The target was a copper-binding protein from Alphaproteobacteria, possibly just one domain of it. The site combined a strand surface, a short helical stretch and neighboring loops, and the binder was a nanobody. All structures and binding effects described here were computational predictions, not measurements.

Target sequence: MNTFQKIVSGLALTAASGFMVAQPAFAHHSFAMFDQTQVSQKRQATVAEFRFTNPHSFVVVNVSEGGRSTRYVLECSSVNMMTHAGWRHNTLKAGDKVDIEFYPLRNGRPGGMLKTIKIPDGRTLSGW

Starting nanobody: EVQLVESGGGLVQAGGSLRLSCVASGIDSDDFKMAWYRQPPGNERDWVATIYQEITEYADSVKGRFTVSRDNAKNTLYLQMNSLEPEDTATYYCWDIFDFIWGQGTLVTVSS

Predicted starting complex, target first:
Amino acid sequence: MNTFQKIVSGLALTAASGFMVAQPAFAHHSFAMFDQTQVSQKRQATVAEFRFTNPHSFVVVNVSEGGRSTRYVLECSSVNMMTHAGWRHNTLKAGDKVDIEFYPLRNGRPGGMLKTIKIPDGRTLSGW
Amino acid sequence: EVQLVESGGGLVQAGGSLRLSCVASGIDSDDFKMAWYRQPPGNERDWVATIYQEITEYADSVKGRFTVSRDNAKNTLYLQMNSLEPEDTATYYCWDIFDFIWGQGTLVTVSS
């Protein structure tokens, strides 16, 4: 808790009967592992798994570059948010070819926070 | 390769406590995101808690009763479960989110 305002933190806490989302503070802490100042792009990635679940959904893809295949784990929003954004439980299946934009992990590992995905039917969906 | 092994499950009376452990091997860094999920008999896996660095999040059903923590020197994730209820009966899994790797689970049975 800290700096750019803060904090409340972990405190908002479940004690409140009304929804106590001090949303900016929680959102900031929830995304600490992602570098939202940069956008990475991968084209023609192959879906390995689509997990449509709460509190966050995930798209796992394999990206082939230079003869190497690298697995990227992309975090998405909740089922409710994704449904409102046009996702369904069967929007992706293993083997689908997709183009992705994502905010990378600060630690440099493959993966990140899904920004957008272009799916085989031609639509572009938001991960958040 | 990352492997996760859960332990600490067992039979406990309602109101009791258990501490689950998840030992990770193949990890050479403390920069990983971990979660606990549970699968009640005949049901899907439900989220329990997530930890990244010092940041923790909990499902509403376990807040105030469960605490997730980690010991980076031992590459071990813990789930302290207090005030257990029969509805907490499930197989508990740890999950390495960045690697997308699950453990094999440890069974917790809470008797009334």
């Amino acid at each position: 808790m800290n700096t750019f305002q803060k904090i409340v933190s972990g405190l908002a806490l479940t004690a409140a009967s009304g929804f106590m989302v001090a949303q900016p503070a929680f959102a900031h802490h929830s995304f600490a592992m992602f570098d939202q100042t940069q956008v990475s792009q991968k084209r023609q990635a192959t879906v390995a798994e689509f997990r449509f679940t709460n509190p966050h959904s995930f798209v796992v893809v394999n990206v082939s570059e230079g003869g190497r295949s690298t697995r990227y784990v992309l975090e998405c929003s909740s089922v409710n948010m994704m449904t409102h954004a046009g996702w369904r439980h069967n929007t992706l299946k293993a083997g689908d070819k997709v183009d992705i934009e994502f905010y990378p992990l600060r630690n440099g590992r493959p993966g990140g926070m899904l920004k957008t995905i272009k799916i085989p039917d031609g639509r572009t969906l938001s991960g958040w | 390769e990352v492997q996760l092994v859960e332990s600490g499950g067992g039979l406990v009376q309602a109101g009791g406590s258990l501490r689950l452990s998840c030992v990770a091997s193949g990890i050479d860094s403390d920069d990983f995101k971990m979660a606990w999920y549970r699968q009640p008999p005949g049901n899907e896996r439900d989220w329990v808690a997530t930890i990244y660095q010092e940041i923790t999040e909990y499902a509403d059903s376990v807040k105030g009763r469960f605490t997730v923590s980690r010991d980076n020197a031992k590459n071990t994730l813990y789930l302290q479960m207090n005030s257990l209820e029969p509805e907490d009966t499930a197989t508990y899994y740890c999950w390495d989110i960045f690697d997308f790797i699950w453990g094999q689970g440890t069974l917790v049975t809470v008797s009334s």

Numbering runs sequentially along each chain, without an antibody scheme. Mutated positions always belong to the nanobody. Each trial was built on and compared with the best design so far, called the working design.

## Trial 1: D31->Q/F100->I

In CDR1, D31 hydrogen bonded to target N107, while F100 in CDR3 lay across target E49, R51, F58, V60 and V73. The mutant scored far below the starting design. It had no reliable binding geometry to inspect. Isoleucine may have been too small for that broad strand patch, though D31 changed too.

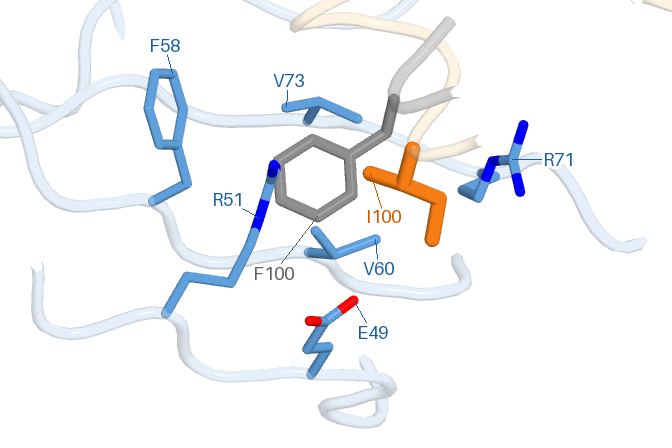
F100->I near target E49, R51, F58, V60 and V73, with the old side chain gray, the new one orange and target residues blue. In every panel, a dashed line is a polar contact in that particular model; only those that persist from model to model count as bonds in the text.

## Trial 2: Y52->W

Y52 in CDR2 rested against target M33. Tryptophan was expected to help, and it entered the working design. W52 contacted both A32 and M33, so its larger ring probably covered more of this nonpolar spot.

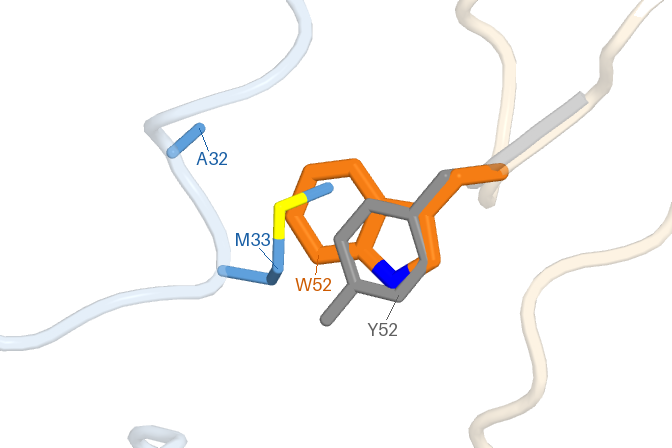
Y52->W beside target A32 and M33.

## Trial 3: D31->G/F32->W

D31 held target N107 and made a backbone hydrogen bond to R109, which its neighbor F32 only grazed. This pair scored below the working design. W32 leaned on R109, but G31 kept no lasting contact, and the nanobody's F98 shifted from R109 toward target F34 and V73. The bigger ring apparently could not replace the lost polar contacts.

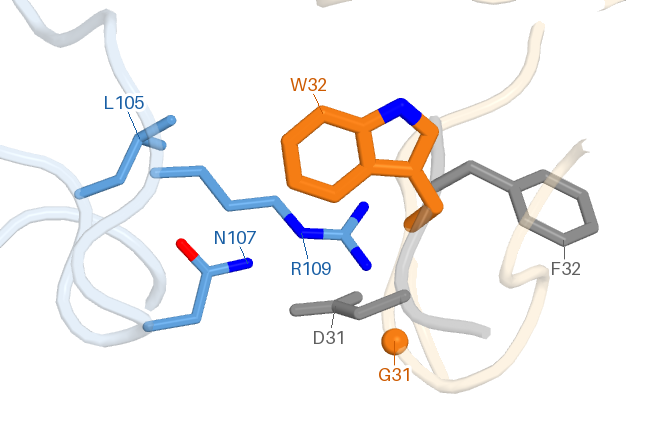
D31->G/F32->W near target L105, N107 and R109.

## Trial 4: F32->L/F100->L

F32 brushed target R109, and F100 spanned the strand patch. The two leucines were expected to hurt. L32 still only skimmed R109, and D31 lost its backbone bond there. L100 contacted V60, R71 and V73 but gave up E49, R51 and F58, suggesting that a branched chain covered the patch less well than a flat ring.

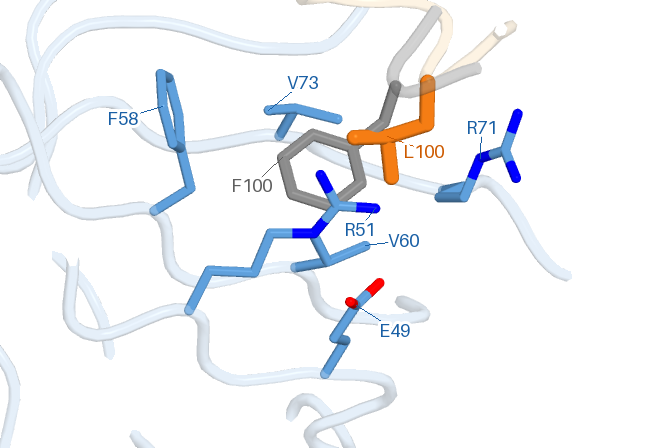
F100->L among target E49, R51, F58, V60, R71 and V73.

## Trial 5: F98->E

F98 in CDR3 sat against target M33, L105 and R109. With glutamate there, the design scored below the working one. E98 kept M33 and formed a salt bridge with R109, but lost L105. A charge pair was probably poor compensation for removing a ring from largely hydrophobic surroundings.

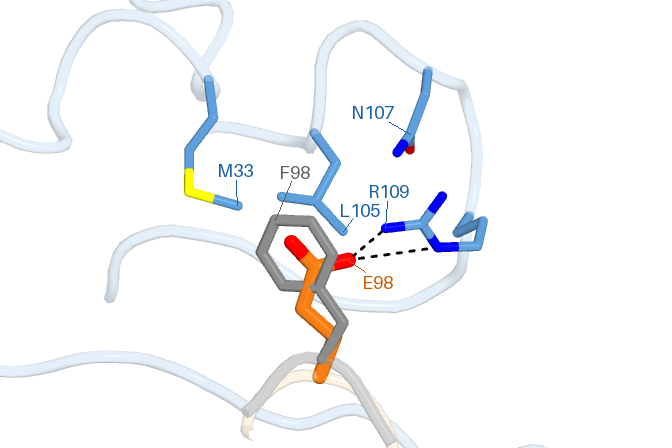
F98->E near target M33, L105 and R109.

## Trial 6: F32->Y/I97->F

F32 made slight contact with target R109, and I97 in CDR3 touched F58. Together the mutations were expected to hurt. Yet Y32 hydrogen bonded to R109, and F97 reached M33, F34, V73 and E75 as well as F58. Only D31's backbone bond to R109 disappeared, so the contacts did not readily explain the result.

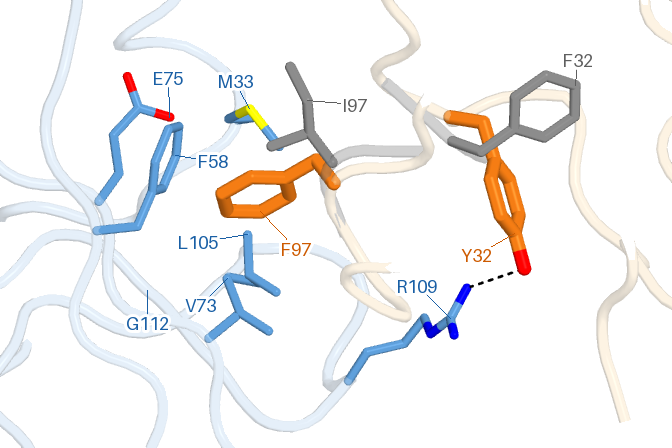
I97->F and F32->Y near target M33, F58, V73, E75 and R109.

## Trial 7: F98->N/F100->L

These CDR3 rings covered separate areas: F98 met target M33, L105 and R109, and F100 the strand patch. Replacing both left the design scoring far below the working one. No dependable docked arrangement emerged, plausibly because both areas lost their aromatic cover at once.

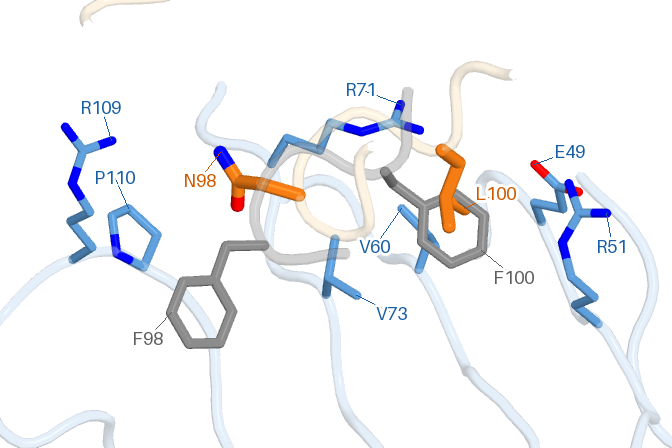
F100->L and F98->N near target R51, V60, V73 and R109.

## Trial 8: F32->L/F98->Y

F32 lay at the edge of target R109, while F98 contacted M33, L105 and R109. The pair scored about level with the working design and was not kept. Y98 nestled against M33, F34, V73, L105 and G112 and hydrogen bonded to E75. L32 remained marginal, and D31 lost its packing against N107 and its backbone bond to R109. Gains and losses may have canceled.

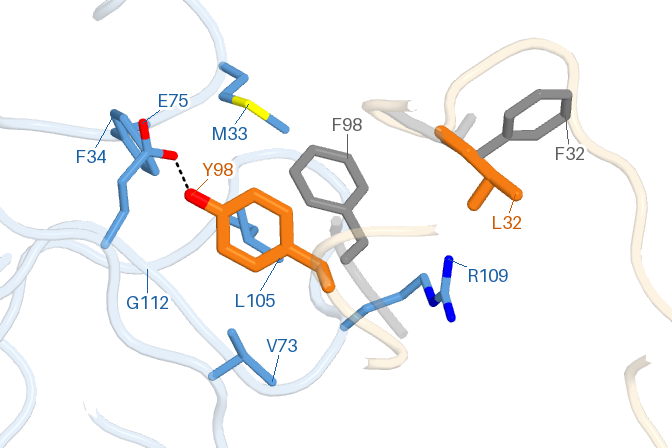
F98->Y and F32->L near target M33, F34, E75, L105 and R109.

## Trial 9: I55->T/D99->Y

I55 in CDR2 touched target H29, and D99 in CDR3 formed a salt bridge with R109. The combination was expected to hurt badly. T55 still met H29, while Y99 lay against R109 and made a backbone hydrogen bond to R71. Losing the only salt bridge to R109 was a likely cause, though neither mutation was tested alone.

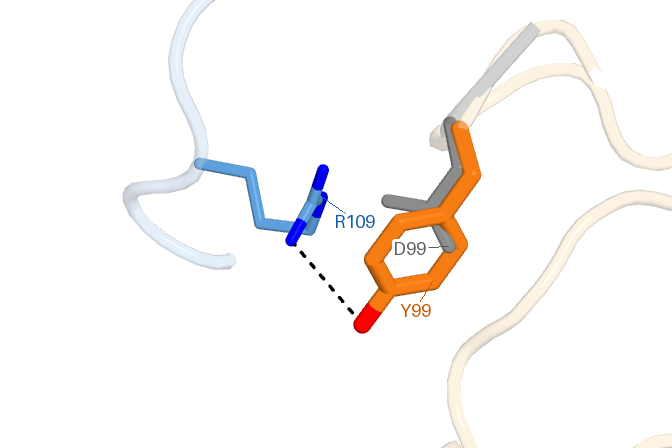
D99->Y beside target R109.

## Trial 10: I55->E/D96->E

I55 rested on target H29, whereas D96 in CDR3 had no persistent target contact. The double glutamate scored above the working design, and both mutations were carried forward.

E55 hydrogen bonded to target S30, and E96 formed a salt bridge with R109, presumably thanks to its extra methylene. F98 left R109 and gained F34, V73 and E75, while D31 lost its backbone bond to R109. Either new polar contact, or the repacking, could have supplied the benefit.

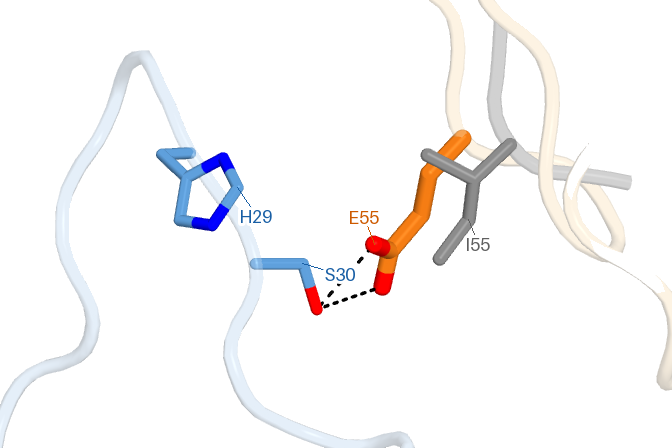
I55->E beside target H29 and S30.

## Trial 11: F100->V

F100 still bridged target E49, R51, F58, V60 and V73. Valine alone scored far below the working design. It just grazed V73, and the damage spread: the nanobody's W95 lost target F58, and D31 no longer packed against N107. This suggested that a large ring at 100 helped seat the wider interface.

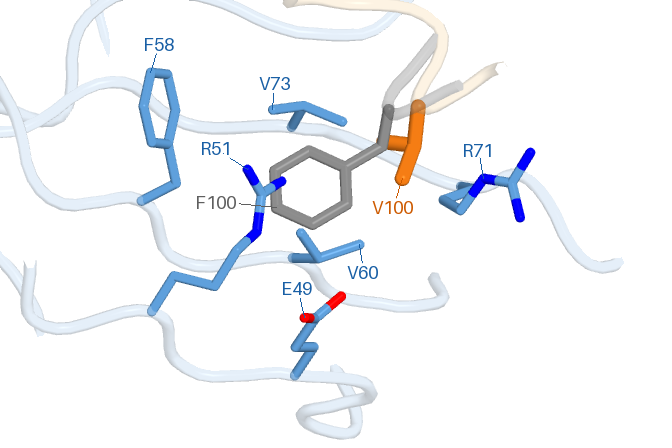
F100->V among target E49, R51, F58, V60 and V73.

## Trial 12: F32->E/F98->I

By now F32 lay against target R109, and F98 contacted M33, F34, V73, E75, L105 and G112. A large drop followed, with the mutant scoring far below the working design. I98 reached only M33, L105 and R109. E32 paired with R109, but E96 lost its own salt bridge and D31 let go of N107. The new acid seemingly just displaced an existing partner, while isoleucine left the hydrophobic patch underfilled.

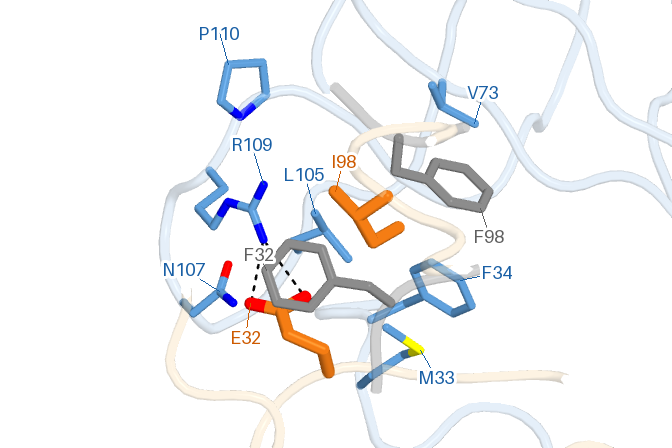
F98->I and F32->E near target M33, F34, V73, L105 and R109.

## Trial 13: Y58->L/F100->L

The nanobody's Y58, in CDR2, had no regular contact with the target, while F100 covered the strand patch. These mutations were expected to hurt substantially. L58 also stayed clear, and L100 again reached only V60, R71 and V73. E55 gained a bond to the backbone of S30, and F98 lost G112. Position 100 was the likelier cause, although an indirect role for Y58 remained possible.

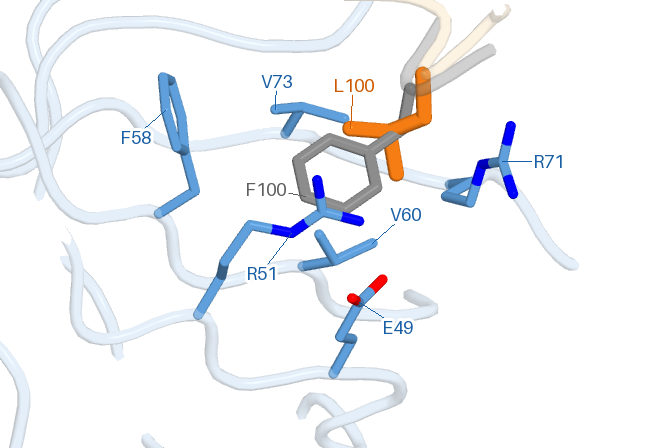
F100->L near target R51, F58, V60, R71 and V73.

## Trial 14: D99->S/F100->W

D99 was salt bridged to target R109, next to F100 on the strands. This variant scored above the working design and replaced it.

W100 kept all the phenylalanine's contacts and added a hydrogen bond to E49, as an indole NH can. S99 hydrogen bonded to R109 and, through the backbone, to R71. With E96 now pairing with R109, the charge at 99 had probably become dispensable. The credit could not be divided between the mutations.

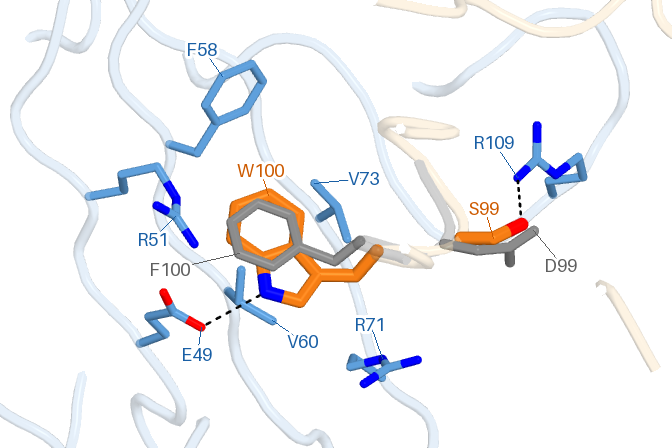
F100->W and D99->S near target E49, R51, F58, R71 and R109.

## Trial 15: D31->T/W100->M

D31 hydrogen bonded to target N107, and W100 covered the strand patch while bonding to E49. The result scored far below the working design. T31 scarcely reached N107, M100 kept only R51, V60 and V73, and S99 lost its bond to R109. Flexible methionine offered neither a flat face nor a donor for E49, which probably compounded the loss at 31.

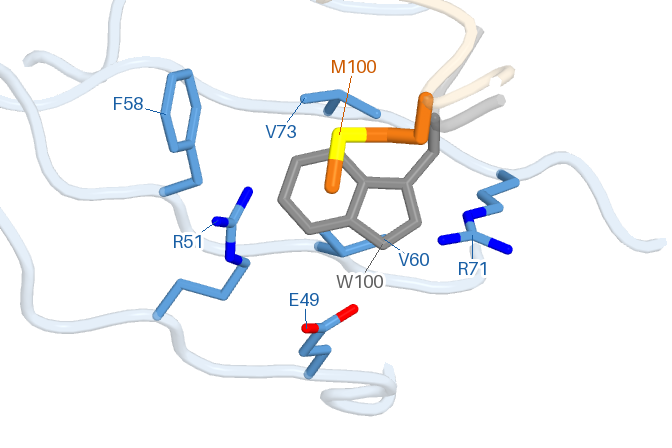
W100->M among target E49, R51, F58, V60 and V73.

## Trial 16: W52->Y/W100->F

W52 touched target A32 and M33, and W100 lay over the strands with its bond to E49. Restoring the original rings was expected to hurt. Both met the same target residues as the tryptophans, but the E49 hydrogen bond vanished, as did S99's bond to R109. Those losses, and perhaps the smaller ring surfaces, offered a likely explanation.

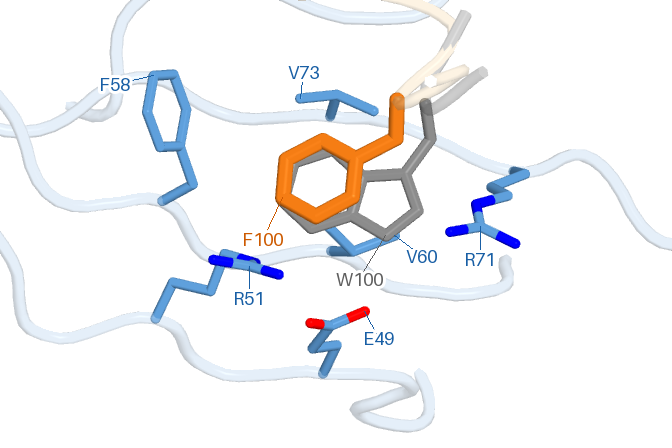
W100->F among target E49, R51, F58, V60 and V73.

## What the predictions favored

The best design came from trial 14 and carried Y52->W/I55->E/D96->E/D99->S/F100->W. It scored far above the start, with a confidently modelled interface.

Final nanobody: EVQLVESGGGLVQAGGSLRLSCVASGIDSDDFKMAWYRQPPGNERDWVATIWQEETEYADSVKGRFTVSRDNAKNTLYLQMNSLEPEDTATYYCWEIFSWIWGQGTLVTVSS

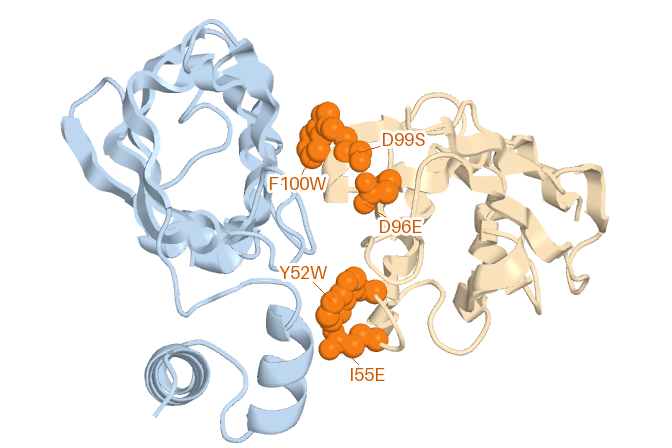
The final complex, with the target pale blue, the nanobody pale orange and side chains that differ from the start as orange spheres.

The predictions favored aromatic rings at the center of the interface. Nanobody position 100 needed a large one over target E49, R51, F58, V60 and V73, with tryptophan also bonding to E49. Position 98 suited phenylalanine, or possibly tyrosine, against M33, F34 and L105. Tryptophan was preferred at 52, over A32 and M33.

Around them, the favored design placed polar partners: D31 for target N107, E55 for H29, and E96 and S99 for R109, with F32 alongside. It also retained I97 against target F58. Never varied, and so untested, were K33's salt bridge to target E75, W47 against P55 and W95 against F58.

The changes to avoid were nonaromatic residues at 98 or 100 and, less certainly, replacing D31 or leaving R109 without an acidic partner. An added salt bridge was not expected to pay for a lost ring.